# An antibody Fv against an ArnR1-like winged helix-turn-helix domain

An aspartate in a loop between two strands marks this site, with side chains from both antibody chains gathered around it. It belongs to an ArnR1-like winged helix-turn-helix domain-containing protein from a marine sediment metagenome.

Target sequence: MRRNDLDICADILRITRDGAKKTHIVYKANLNFNMIKRYLKRLIGGELLTLADGHYTATNRGLSWLSRYEDLSYVSAMSPEAAAIVV

Starting Fv: VH: DVQLVESGGGLVQPGGSRKLSCAASGFTFSDYIFHWVRQAPEMGLEWVAYIHQSGGIKYYGDTVKGRFTISRDNPKNTLFLQMTSLRSEDTAMYYCARSQPLRRLSSPYGWYWGQGTSVTVSS VL: NIMLTQSPSSLAVSAGERVTMSCKSTQSLELFDDDNQALAWYQQKPGQSPKLLIYWASNRASGVPDRFTGSGSGTDFTLTINSVQPEDLAVYYCHQQADTSTFGGGTKLEIK

Predicted starting complex, target first:
Amino acid sequence: MRRNDLDICADILRITRDGAKKTHIVYKANLNFNMIKRYLKRLIGGELLTLADGHYTATNRGLSWLSRYEDLSYVSAMSPEAAAIVV
Amino acid sequence: DVQLVESGGGLVQPGGSRKLSCAASGFTFSDYIFHWVRQAPEMGLEWVAYIHQSGGIKYYGDTVKGRFTISRDNPKNTLFLQMTSLRSEDTAMYYCARSQPLRRLSSPYGWYWGQGTSVTVSS
Amino acid sequence: NIMLTQSPSSLAVSAGERVTMSCKSTQSLELFDDDNQALAWYQQKPGQSPKLLIYWASNRASGVPDRFTGSGSGTDFTLTINSVQPEDLAVYYCHQQADTSTFGGGTKLEIK
């Protein structure tokens, strides 16, 4: 079953809750190195993720977004109009 | 103003131990990654250790692995380097350095350095 | 680990001359699918701690004179000082932050 962009962003934010290197994110999120660059850039640009010295960490804003994503995933099982918010 | 002040250096005999401290002020300490970097007399910079914001992830240079331990006390805004089994080649100026996290793509991205504390390992 | 090789190891020039020094990495320092290069240059004057000079390969840090220019991408980077001043006597280090941080061996600049 293929993930959409929101599913991938959520996976990255879960993996980076306590910090993770790019190679760990690629492995755990089942991505390739080309795909990962765009997602990481998007998440940092939206202030959901931060980077320091090769380590990526979800921000408090990122974890709040993840919490709402998980709530909406439950509602989406009951509704076809799922909201997609990636900043 | 941002400040990093290293302390705890001095003369120590080979095989001895020393604990360095880095007291930080002027910023939210727990938001940052920290490093120790050393510079032997007349030599280049050698990265020594890394500690994540949470204190849960640590990395060490090959020359100090197993002998040095980096730690942090976030409530007290203090970084530490515990050194053991010291050798003459550990003689250096030891700097703490703060890594500025990238929170926006346009942000400056570099380290802020303390002034260093000197460790001399000699008989 | 990403290794950085600086060249030359030292050089001496007269004040007013143009100086170019090199930093080469074993892996690309490009972080994203744009030109963001995780390469910094530090200046260390005698008896002082390192000071940030250039970040993102080409951006001058606050207070750095415009005679300092960083350039390059991927694995090949250059620091240029267009008109060297006596106060530029220092060792210059490149530094990568794409992975666990490492430093180049330094280039010592002397003024004749």

All structures and outcomes here come from computational prediction, not measurement. Numbering is sequential along each chain. H: and L: mark the heavy and light chains, and unprefixed residues are the target's. Each mutant is compared with the parent, the best design so far.

The aspartate, D53, starts out hydrogen-bonded to H:H35, H:S99, H:W111 and L:Q97. Nearby, CDR-H3 and CDR-L1 cover a hydrophobic patch around I44 and L51.

## CDR-H3 and the light-chain loops

H:S99N + H:R103D is expected to be a weaker binder. In the parent, H:S99 of CDR-H3 hydrogen-bonds to D53, while H:R103 only brushes I44, E47, T50 and T59. The mutant cannot be placed reliably. Asparagine may fit poorly beside D53, or the new aspartate may repel E47, but the pair does not separate these effects.

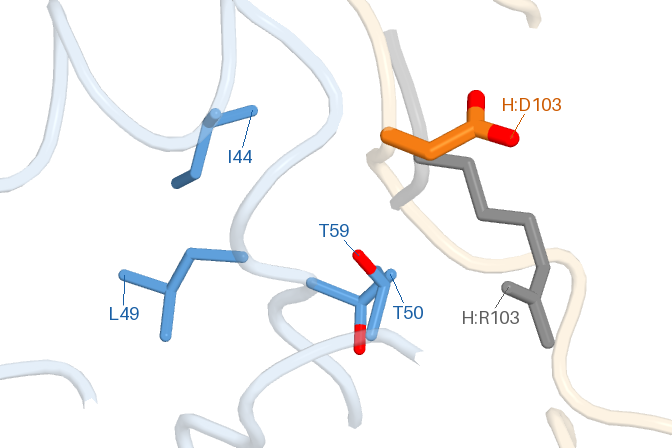
H:R103D near I44, L49, T50 and T59, with the old side chain gray, the new one orange and target residues blue. Here and below, any dashes link polar atoms that lie close in one sampled model; only those that persist from model to model count as bonds in the text.

With H:R104P + L:L31A, predicted binding is much weaker. H:R104 forms a salt bridge with E47, and L:L31 in CDR-L1 rests on L51 while its backbone bonds to K22. No dependable pose emerges. Proline removes the charge and constrains the loop, and alanine offers less hydrophobic surface, so either could be responsible.

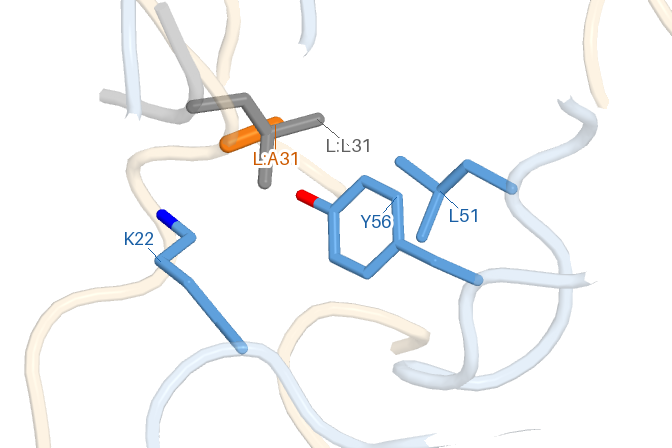
L:L31A with K22, L51 and Y56.

H:L102E + L:D99N is disfavored by the calculation. H:L102 lies against I44 and L51, with backbone bonds to T50 and L51, and L:D99 in CDR-L3 pairs with K21. The mutant's placement is uncertain, but it plausibly suffers from putting a charge on a hydrophobic patch, from neutralizing a salt-bridge partner, or both.

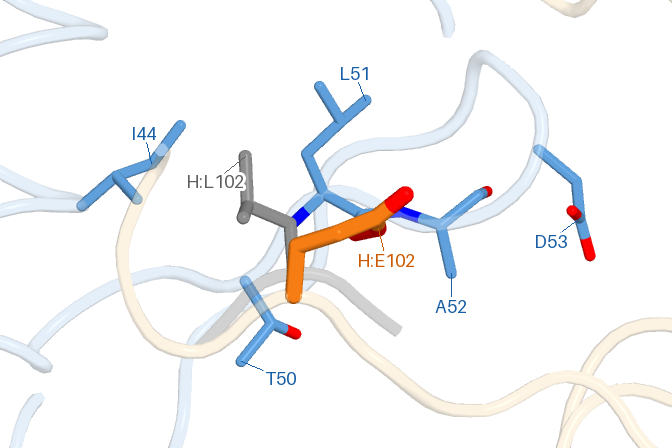
H:L102E with I44, T50, L51, A52 and D53.

## Around D53 and E47

H:S99G weakens predicted binding. Glycine lacks the hydroxyl that bonds to D53, and the model finds no firm arrangement of the complex. That bond probably matters, though added loop flexibility could also contribute.

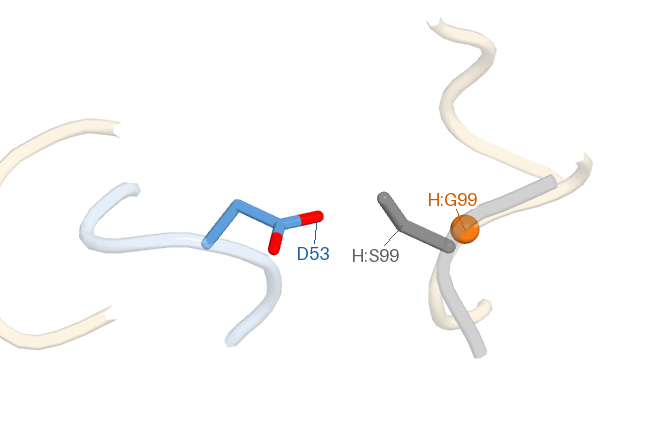
H:S99G beside D53, with the mutant laid onto the parent's pose.

With H:I33S, the modelled interface improves. This CDR-H1 isoleucine sits against A52, whereas serine only grazes D53. H:Y50 now packs on D53 and H:W111 stops doing so, while H:S54 settles against D18 and bonds to its backbone. The smaller residue seems to let CDR-H2 seat more closely. This mutant becomes the parent.

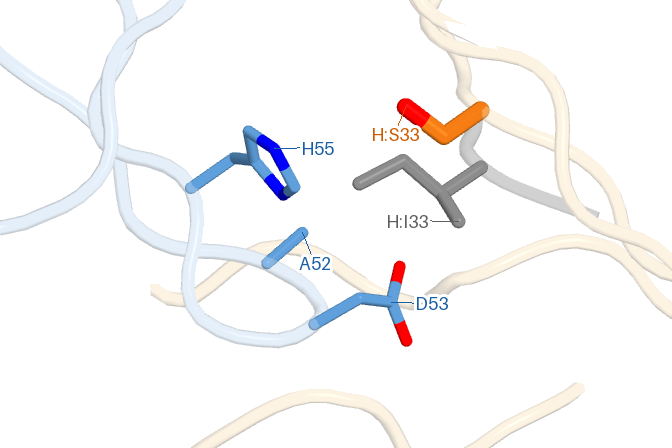
H:I33S with A52, D53 and H55.

H:R104E is expected to be a much weaker binder. It replaces the arginine paired with E47 by another acid, and no trustworthy pose results. Repulsion between carboxylates is a likely reason, so this need not mean that arginine itself is required.

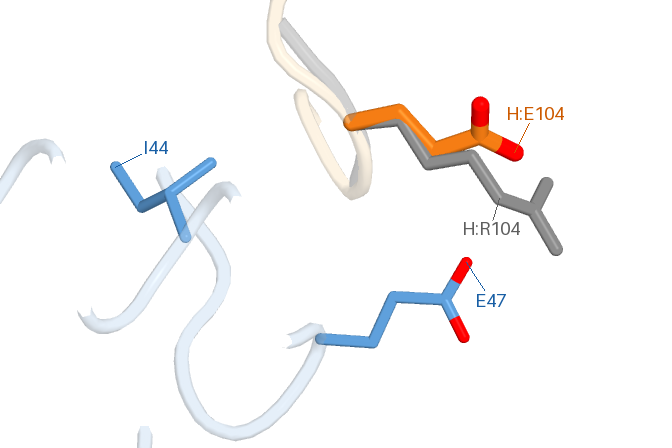
H:R104E with I44 and E47.

H:S99R is strongly disfavored by the calculation. The serine's bond to D53 is given up, and the complex has no reliable pose. Although arginine complements aspartate in charge, it is probably too large for this crowded spot. Along with the glycine and asparagine mutants, this suggests a need for a small hydrogen-bond donor.

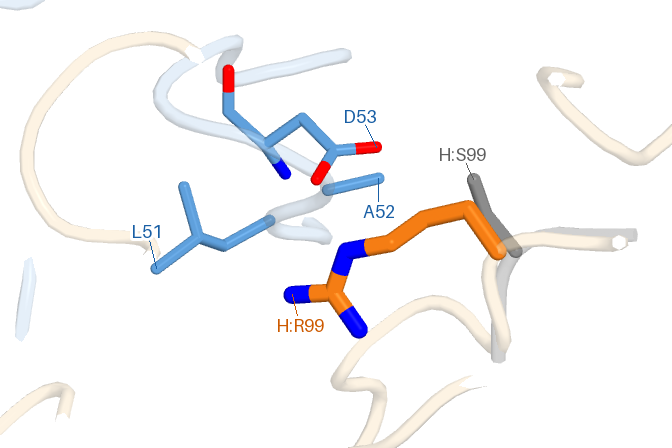
H:S99R with L51, A52 and D53.

## K21, H55 and the D53 pocket

For H:Y59E + L:L31I, predicted binding is stronger. The CDR-H2 tyrosine merely leans on K21 and H55, while glutamate makes a salt bridge to K21 and a hydrogen bond to H55. L:I31 keeps the leucine's contact with L51 and restores the backbone bond to K22, which the parent lacks. The new polar pairing is an attractive explanation, but neither mutation is tested alone. Both carry forward.

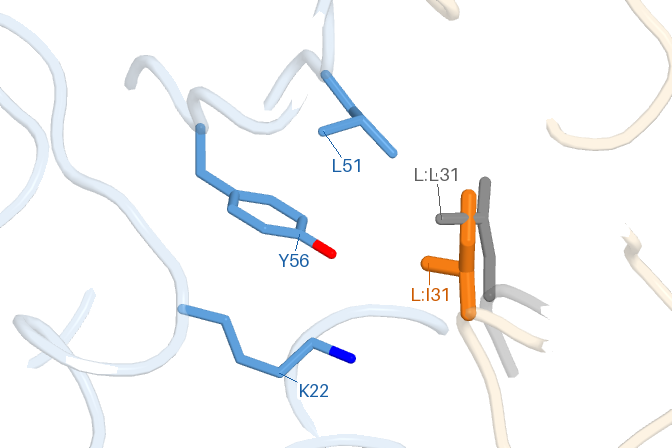
L:L31I with K22, L51 and Y56.

The modelled interface deteriorates with H:H35Y. The CDR-H1 histidine both packs on D53 and hydrogen-bonds to it, but tyrosine only packs. L:S101 picks up a bond to D53, apparently without compensating. The longer ring likely carries its donor out of position.

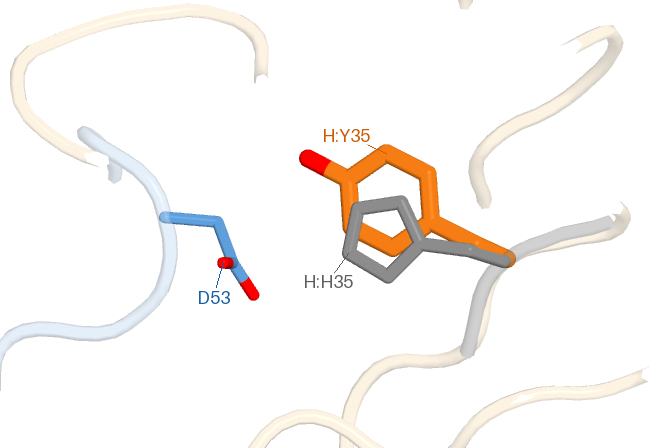
H:H35Y beside D53.

## The helix and its neighboring strand

H:R104G + H:Y109S + L:Q97S is favored by the calculation. In this parent, H:R104 touches E47 without a salt bridge. Glycine instead makes a backbone-to-backbone bond with I44 in the helix, and H:R103 takes up packing on E47. H:Y109 lies on L51 and bonds to the backbone of D53, whereas its replacement has no persistent contact. L:Q97S trades a bond to D53 for a backbone bond with G54.

Glycine may let CDR-H3 approach the helix in a way that proline and glutamate would not, though the gain belongs to the combination. All three mutations enter the parent.

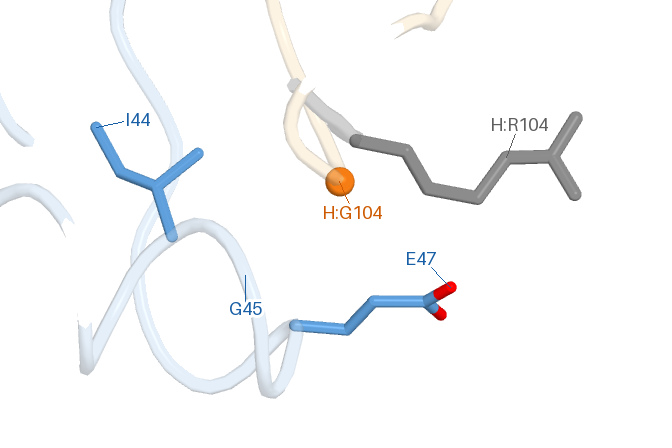
H:R104G with I44, G45 and E47.

## CDR-H2 and the middle of CDR-H3

H:E59Q makes predicted binding much weaker. The salt bridge to K21 and the bond to H55 fade to glancing contact, and H:L102 slips off L51. Glutamine is nearly the same shape as glutamate, so the negative charge appears to be what counts here.

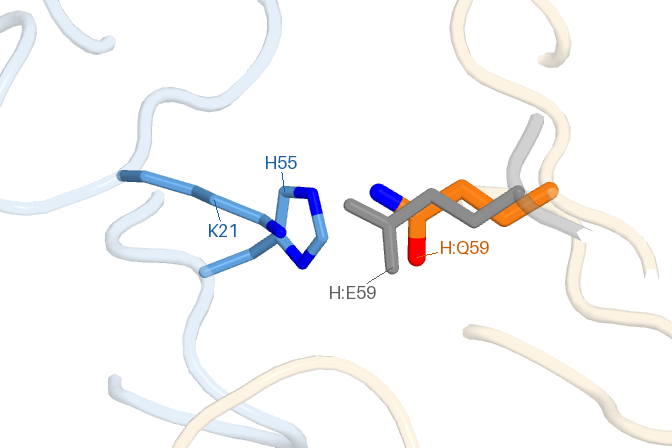
H:E59Q with K21 and H55.

H:P101T is expected to be a weaker binder. Both proline and threonine rest on T50, so the local contact does not explain this. Elsewhere, H:Y50 loses its packing on D53 and H:R103 leaves E47, while H:W111 gains packing on D53. Proline may help by holding CDR-H3 in shape.

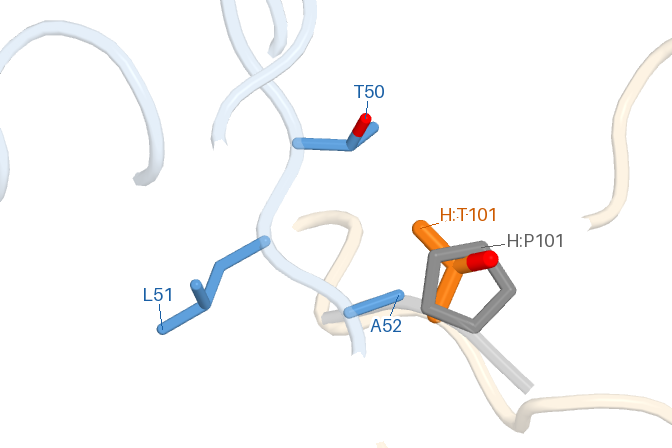
H:P101T with T50, L51 and A52.

H:R103L leaves predicted binding about the same. Arginine packs on E47 and T50. Leucine keeps only E47, while H:L102 gains a backbone bond to T50. Positive charge therefore seems dispensable here in this parent, which nonetheless retains its arginine.

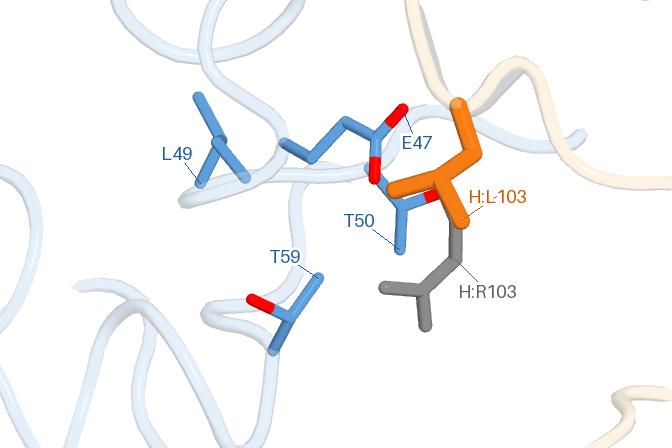
H:R103L with E47, L49, T50 and T59.

With H:H52T, the modelled interface deteriorates sharply. The CDR-H2 histidine packs on D18, G19 and T57, and bonds to both T57 and the backbone of D18. Threonine keeps only the latter bond. H:S54 loses its packing on D18 and switches its bond from that residue's backbone to its side chain. New packing on D53 by H:W111 and L:S97 does not make up the difference. Threonine is probably too short to span the gap between loop and strand.

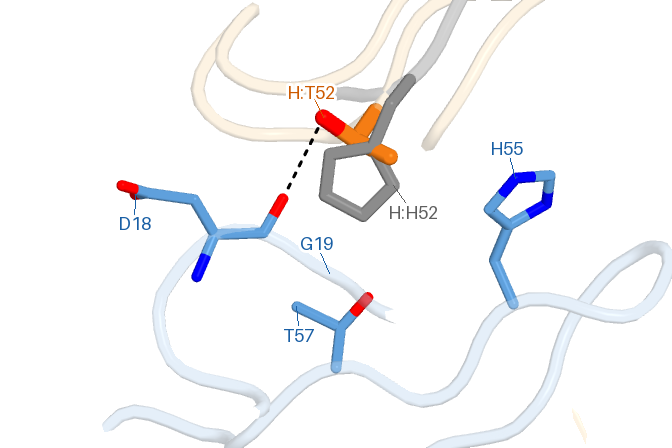
H:H52T with D18, G19, H55 and T57.

## The edge of CDR-L1

L:N36H is expected to be a stronger binder. Neither asparagine nor histidine holds a contact with the target, so any effect is presumably indirect. L:F32 gains packing on L51 as H:L102 and L:I31 lose theirs, and H:R103 forms a salt bridge with E47. A shift in CDR-L1 is possible, but the contacts do not reveal the cause. The mutation is kept.

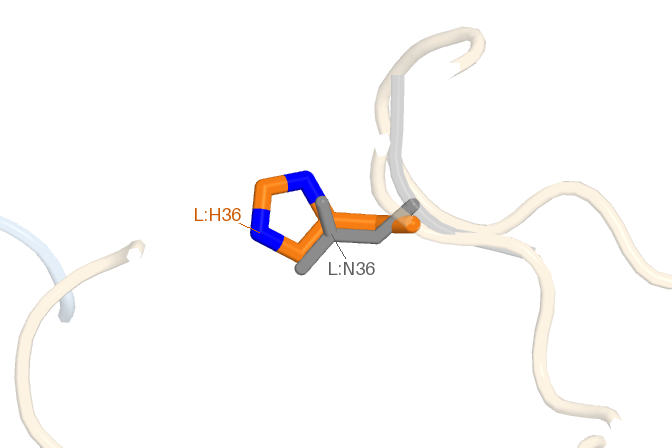
L:N36H, with no target residue close enough to be drawn.

## What the target wants

The best design carries H:I33S + H:Y59E + H:R104G + H:Y109S + L:L31I + L:N36H + L:Q97S. Its interface is confidently modelled, and its predicted binding is much stronger than that of the starting Fv.

Final Fv: VH: DVQLVESGGGLVQPGGSRKLSCAASGFTFSDYSFHWVRQAPEMGLEWVAYIHQSGGIKEYGDTVKGRFTISRDNPKNTLFLQMTSLRSEDTAMYYCARSQPLRGLSSPSGWYWGQGTSVTVSS VL: NIMLTQSPSSLAVSAGERVTMSCKSTQSLEIFDDDHQALAWYQQKPGQSPKLLIYWASNRASGVPDRFTGSGSGTDFTLTINSVQPEDLAVYYCHQSADTSTFGGGTKLEIK

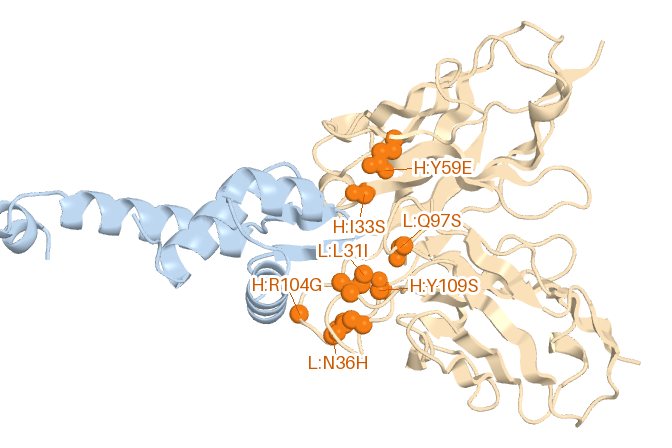
The final complex, with the target pale blue, the binder pale orange and side chains that differ from the start as orange spheres.

The predictions favor well-placed hydrogen-bond donors around D53: H:H35, H:S99 and H:W111, with a small residue nearby at H:33. Beside them, H:H52 spans D18, G19 and T57, H:Y50 covers D53 and H55, and an acid at H:59 engages K21 and H55.

The favored design covers the patch around I44 and L51 with hydrophobic H:L102, H:L105 and L:F32, and pairs L:D33 with K41 and L:D99 with K21, though none of these is tested alone. In CDR-H3, the calculation prefers proline at H:101, accepts arginine or leucine at H:103, and favors glycine at H:104 in combination with H:S109 and L:S97.

The predictions argue against enlarging or removing the side chain at H:99, placing tyrosine at H:35, shortening H:52, neutralizing the glutamate at H:59, or setting an acid at H:104 opposite E47.